Student: A tyrosine in one of the target's loops lies against several binder side chains at once. It belongs to a lipocalin-like domain-containing protein from Flavobacteriaceae.

The target sequence is MKIKKLLPFIFGLIFTTISCSSDDVDLNPNYPSEFINTWLESYEESYGIYRPSDYKIFPESIYRQSYTFMINNECEYLVLSPVDAHYIEKGYWEYIEKDNVINIYNPDKELFKKLKVTSIAAELLQIE

The starting design, a 66-residue minibinder, is PPDLENMTNEELLELIAEYFGEDAAERSRRTIEYMVENGIIKEEDARPYYRDYFEQMYYAVYVRGQ

Folding the sequences together gives this model.
């Protein structure tokens, strides 16, 4: 049951710490570290502009998209719909450098969304 | 899913109606028109939102089986 959602050794941090030297901080080195953040859609600036959640005070909105990308290819994303309730889903992400695309997968490894990245910096994630 | 890249706002709305019903299309239109009319988003940004709404509904119905 929970074993599929949890790594072996449910509370084991052993894998990430002990076998590694100073270079184990990035378990998936195929992405810029700037992606690791919580990104809120700043549609007031323009479509596709995302800023870190602490970039400004974002007005409350039921339409504001959110992506959190984490180390170990885990993510959280808001599932938005004009006809259904909105909810946070936890899943997985990967960055395909040659195409500048982020693929987001749900807990069942089904594709949720592909994000075409046109810019990434400390305070900017821009998608098409 | 269909190739959405070159569809207009109205074509995207017609596609939403085809896949998810006229009520879903009307709700999508009302929501996006509200955002444009109240300065929440720019008018030129409306098309990407129609596309995104179709994709989110498609995910909910055809991927999650909702």
């Amino acid at each position: 049951m929970k074993i599929k959602k949890l790594l072996p050794f449910i509370f084991g941090l052993i894998f990430t710490t002990i076998s590694c030297s100073s270079d184990d901080v990035d378990l998936n080195p195929n992405y810029p570290s700037e992606f690791i953040n919580t990104w809120l859609e700043s549609y007031e600036e323009s479509y596709g502009i995302y800023r870190p959640s602490d970039y400004k005070i974002f007005p409350e909105s039921i339409y504001r998209q959110s992506y959190t990308f984490m180390i170990n290819n885990e993510c959280e994303y808001l599932v938005l719909s004009p006809v259904d309730a909105h909810y946070i889903e936890k899943g997985y992400w990967e960055y395909i450098e040659k195409d500048n695309v982020i693929n987001i997968y749900n807990p069942d490894k089904e594709l949720f969304k592909k994000l075409k990245v046109t810019s990434i910096a400390a305070e900017l994630l821009q998608i098409e | 899913p269909p190739d959405l890249e070159n569809m207009t706002n109205e074509e995207l709305l017609e596609l939403i109606a085809e896949y998810f019903g006229e009520d879903a299309a009307e709700r999508s239109r009302r929501t996006i028109e509200y955002m444009v009319e109240n300065g929440i988003i720019k008018e030129e940004d409306a098309r990407p939102y129609y596309r995104d709404y179709f994709e989110q509904m498609y995910y909910a119905v055809y991927v999650r089986g909702q």

Tutor: That is the target's Y47, which meets the binder's third helix. All structures and binding changes here are computed by a model that judges each variant's interface, and none are measured.

Student: What does M57V do to the binder?

Tutor: Computed binding goes down sharply. Methionine rests on the target's P82 and V83, whereas valine only grazes P82, probably for lack of reach. We keep the starting design.

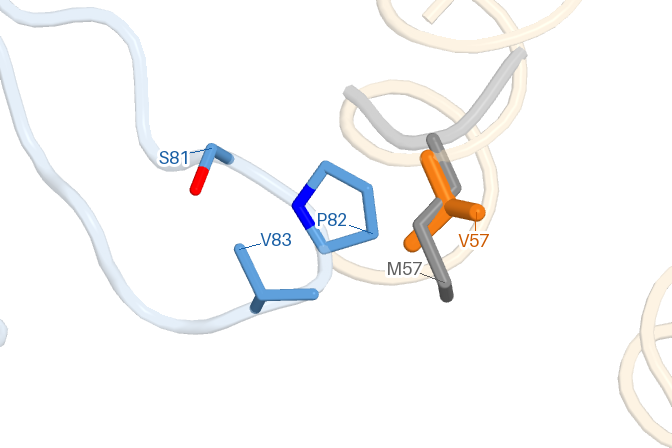
M57V beside target S81, P82 and V83, with the old side chain gray, the new one orange and target residues blue. Only one of the repeated predictions is pictured each time, with dashes for its possible hydrogen bonds; the description keeps to bonds found in a majority of the models.

Student: And Y49W with Y59L?

Tutor: The pair is far inferior by the score. Tryptophan touches more target tyrosines but gives up a hydrogen bond to target E41. Leucine stays against target F112 but cannot hydrogen-bond to E89 and N106. Either mutation could be responsible.

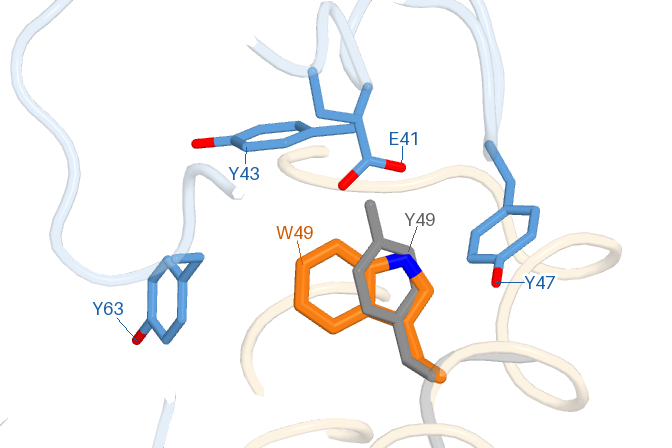
Y49W with target E41, Y43, Y47 and Y63.

Student: How about R27E with D52Y?

Tutor: This variant is predicted to bind much more weakly. Position 27 leaves target V83. Position 52 trades a hydrogen bond to target Y47 and a salt bridge with K113 for contacts with Q65 and L80. The two effects cannot be separated.

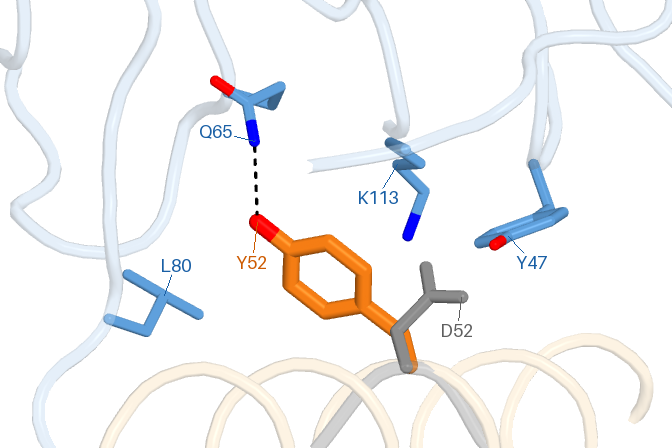
D52Y near target Y47, Q65, L80 and K113, with the old binder laid onto the new pose.

Student: What happens with P48H?

Tutor: It outperforms the start in silico and becomes the working design. Both residues lie against target Y47, but removing a proline may relax the third helix. Elsewhere, binder F20 and R27 reach target P82 and binder Y34 meets target I62, while a few other contacts lapse.

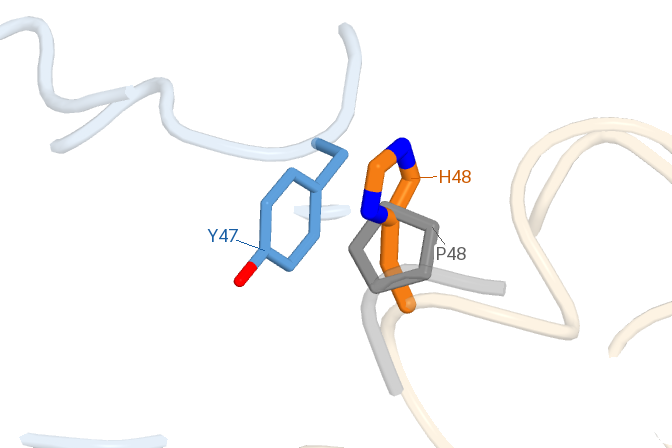
P48H next to target Y47.

Student: What about Q56A?

Tutor: It is predicted to destabilize the complex. In the working design, glutamine hydrogen-bonds to target Y63 and the backbone of L80, and touches F112. Alanine retains only a nonpolar contact with L80, suggesting that this spot rewards a longer, polar side chain.

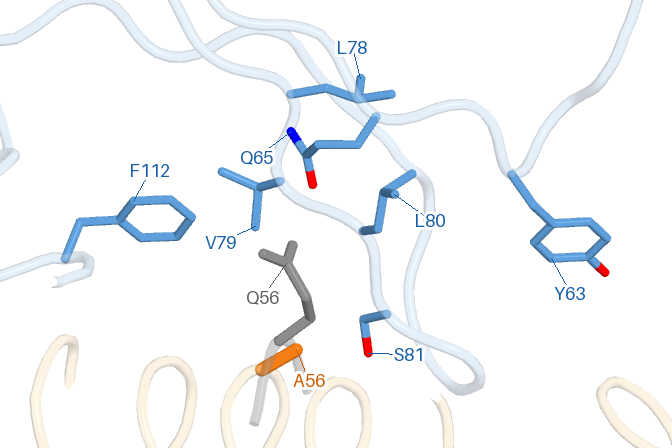
Q56A among target Y63, Q65, L80 and F112.

Student: How does R64Y fare?

Tutor: Computed binding goes down. Arginine forms salt bridges with the target's E89, D108 and E110. Tyrosine only skims that acidic patch, and the binder shifts, losing the contacts gained with P48H. Lost charge or an awkward ring could explain it.

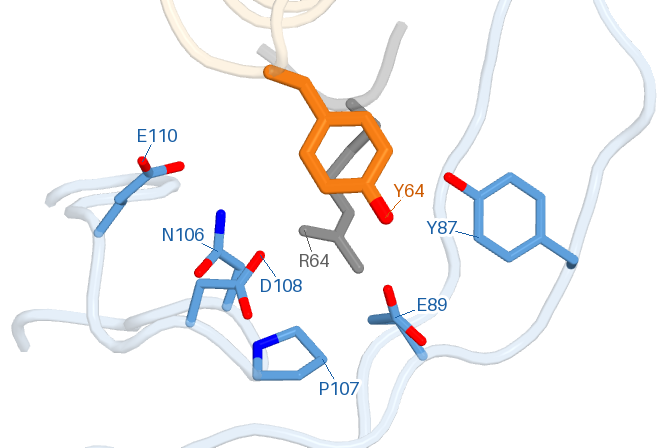
R64Y facing target E89, N106, D108 and E110.

Student: And K42A together with H48N?

Tutor: The score is essentially unchanged, so the working design stands. The lysine was only brushing target E45 and S46, and asparagine lies against target Y47 as histidine does. A ring seems unnecessary at binder position 48.

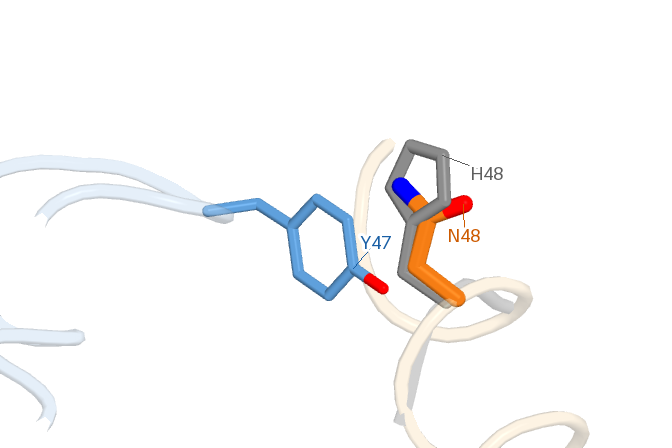
H48N beside target Y47.

Student: What comes of D45E with Y53K?

Tutor: Predicted binding holds level, and neither is adopted. The longer glutamate keeps the hydrogen bond to the backbone of target Y47 and adds one to S46. Lysine stays on target Y63 but leaves L80. Both may be harmless, or their effects may cancel.

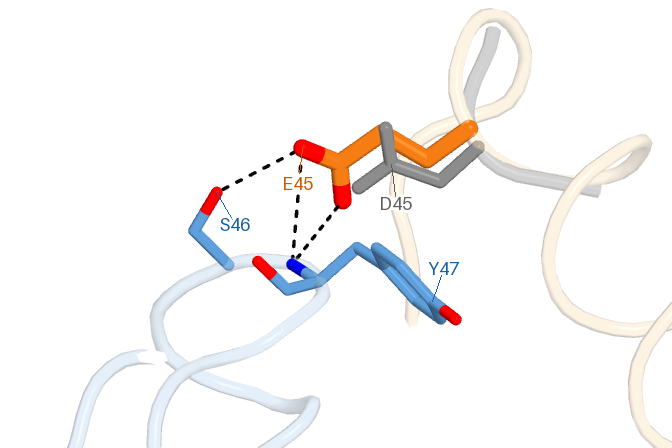
D45E with target S46 and Y47.

Student: What about D52K with M57G?

Tutor: The variant underperforms in silico. Aspartate sits close to the like-charged target E41, and lysine turns that into a salt bridge, but forfeits the links to target Y47 and K113. Glycine, having no side chain, loses most of the packing on target S81 and P82. Either loss might outweigh the new bridge.

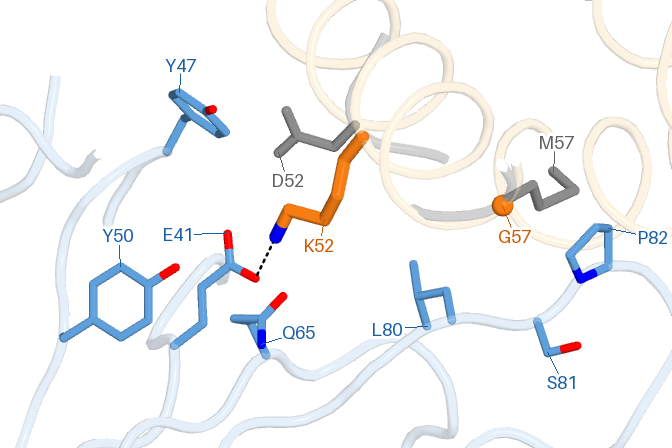
D52K and M57G near target E41, Y47, L80, S81 and P82.

Student: Does Q66F change anything?

Tutor: Computed binding hardly moves. The binder's terminal residue swaps target Y87 for S81 and V83, with no evident benefit from the ring.

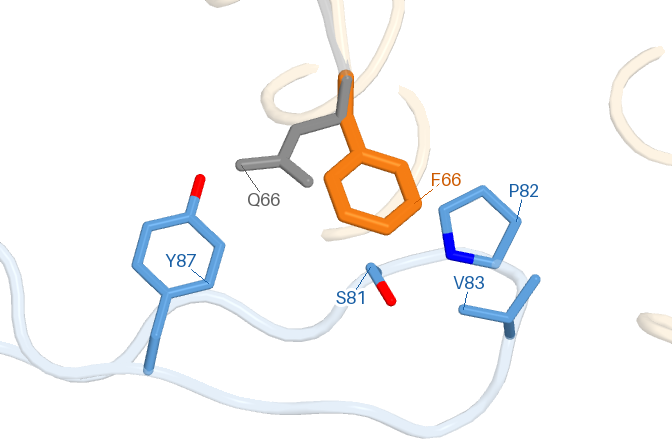
Q66F with target S81, V83 and Y87.

Student: And Q66I?

Tutor: It ties with the working design by the score. Isoleucine touches target Y87 as glutamine does, and binder R64 loses its bridge to target E110. The chain end seems tolerant, and glutamine stays.

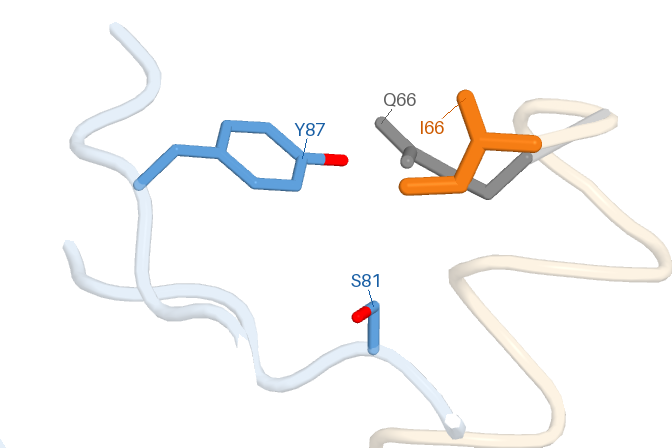
Q66I beside target S81 and Y87.

Student: What does R64S do?

Tutor: It is predicted to bind about as tightly, and is not carried forward. Serine gives up all of arginine's salt bridges and makes only glancing contact with target Y87, E89 and N106. So lost charge alone does not explain R64Y, where accommodating the ring is the likelier problem.

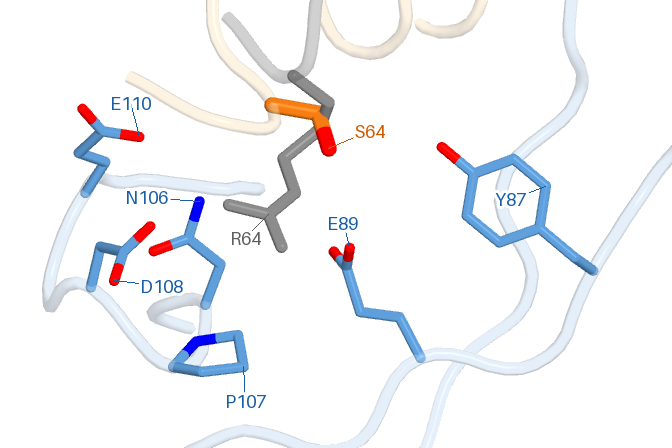
R64S near target Y87, E89, D108 and E110.

Student: How about T31D with M57F?

Tutor: Together they are predicted to stabilize the complex, and both join the working design. Aspartate touches target I62 just as threonine does. Phenylalanine keeps methionine's contacts with target S81 and P82 and extends to L80. A broad nonpolar face plausibly suits that stretch, though the pairing leaves the credit uncertain.

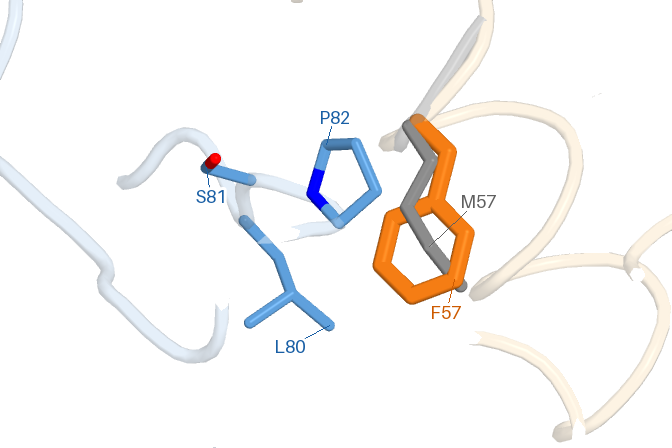
M57F against target L80, S81 and P82.

Student: And Y59F?

Tutor: Computed binding drops steeply. The ring still lies against target V79 and F112, but the hydrogen bonds to E89 and N106 vanish with the hydroxyl. Since that group is the only chemical difference, those bonds appear central.

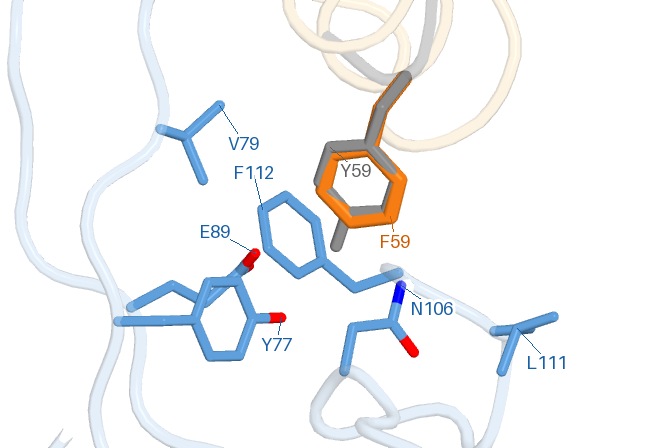
Y59F among target V79, E89, N106 and F112.

Student: What about L15A with H48N?

Tutor: The variant performs about equally in silico, so we retain the working design. Binder position 15 has no lasting target contact either way, and asparagine again rests on target Y47. This fits the idea that P48H helps mainly by removing proline.

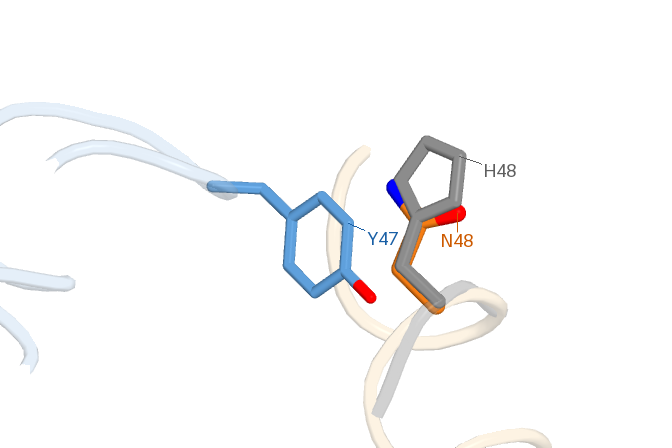
H48N alongside target Y47.

Student: How does Y59R compare?

Tutor: It is far inferior by the score. Arginine might seem a natural partner for target E89, but it hydrogen-bonds to the backbone of F112 and lands near the positively charged K113. Like leucine and phenylalanine, it fails to reproduce tyrosine's bonds to E89 and N106.

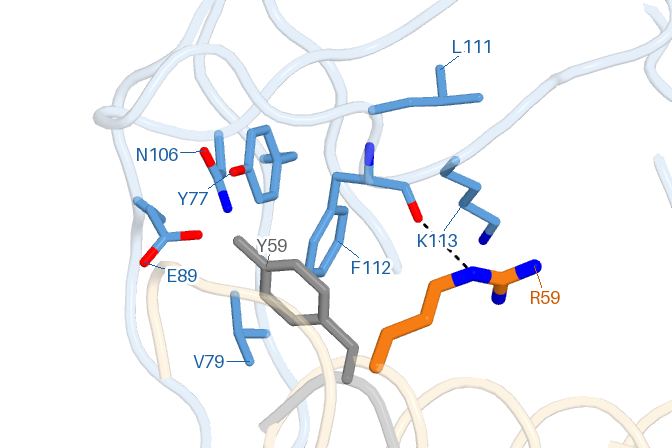
Y59R with target E89, N106, F112 and K113.

Student: And F57H?

Tutor: The model predicts weaker binding. Histidine touches target P82 but leaves L80 and S81, and binder F20, A24 and R27 lose their hold on P82. The smaller, more polar ring probably covers this surface less well, which supports a real contribution from phenylalanine.

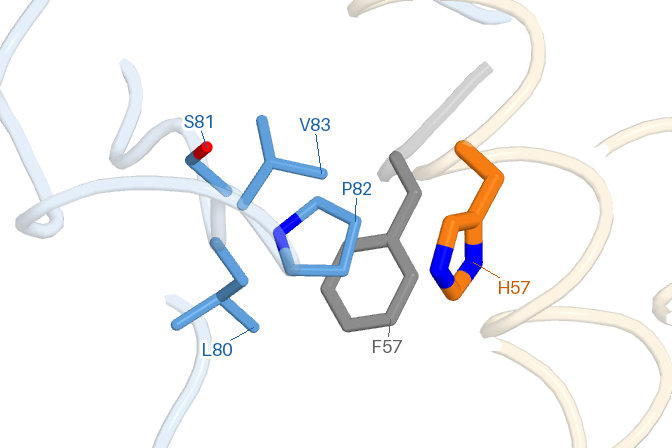
F57H beside target L80, S81 and P82.

Student: What happens with R30E and R51K?

Tutor: Computed binding stays about the same, and neither is kept. Position 30 loses its salt bridge with target D84, and position 51 its hydrogen bond to target Y47. Both links appear dispensable, perhaps because water competes well for such polar groups.

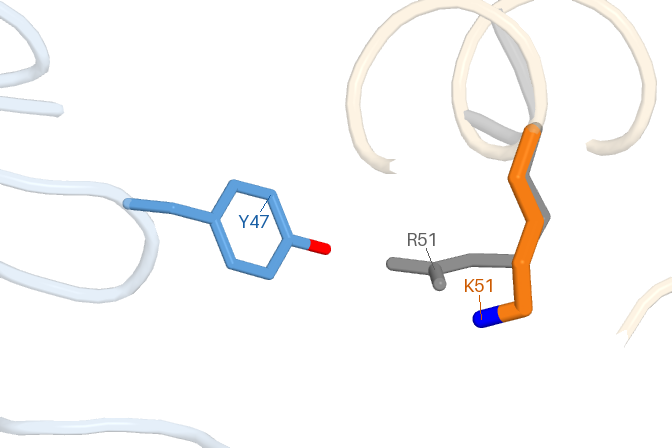
R51K near target Y47.

Student: Which design is best overall?

Tutor: The one carrying P48H, T31D and M57F. It far outperforms the start in silico, and its interface is predicted with confidence.

Its sequence is PPDLENMTNEELLELIAEYFGEDAAERSRRDIEYMVENGIIKEEDARHYYRDYFEQFYYAVYVRGQ

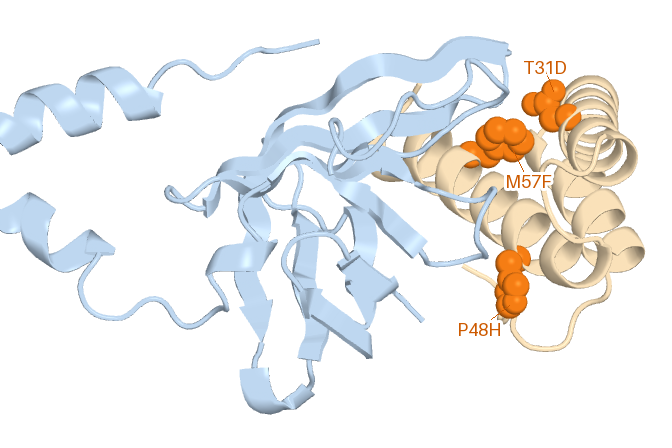
The whole final complex, with the target pale blue, the binder pale orange and side chains that differ from the start as orange spheres.

Student: So what does this target want from a binder?

Tutor: The predictions favor a third helix with three well-matched side chains. Position 59 wants tyrosine, its ring on target V79 and F112 and its hydroxyl bonded to E89 and N106. Position 57 wants a large nonpolar residue, with phenylalanine across target L80, S81 and P82. Position 56 favors glutamine, which reaches the backbone of target L80.

Against target Y47, binder position 48 does well with histidine, and apparently asparagine. D52 is prudent to keep, although its replacements appear only alongside other mutations. The binder's terminal residue and the charges at 30, 42, 51 and 64 look flexible.

By these predictions, avoid proline at 48, alanine at 56, small or polar residues at 57, tyrosine at 64 and, above all, giving up the tyrosine at 59.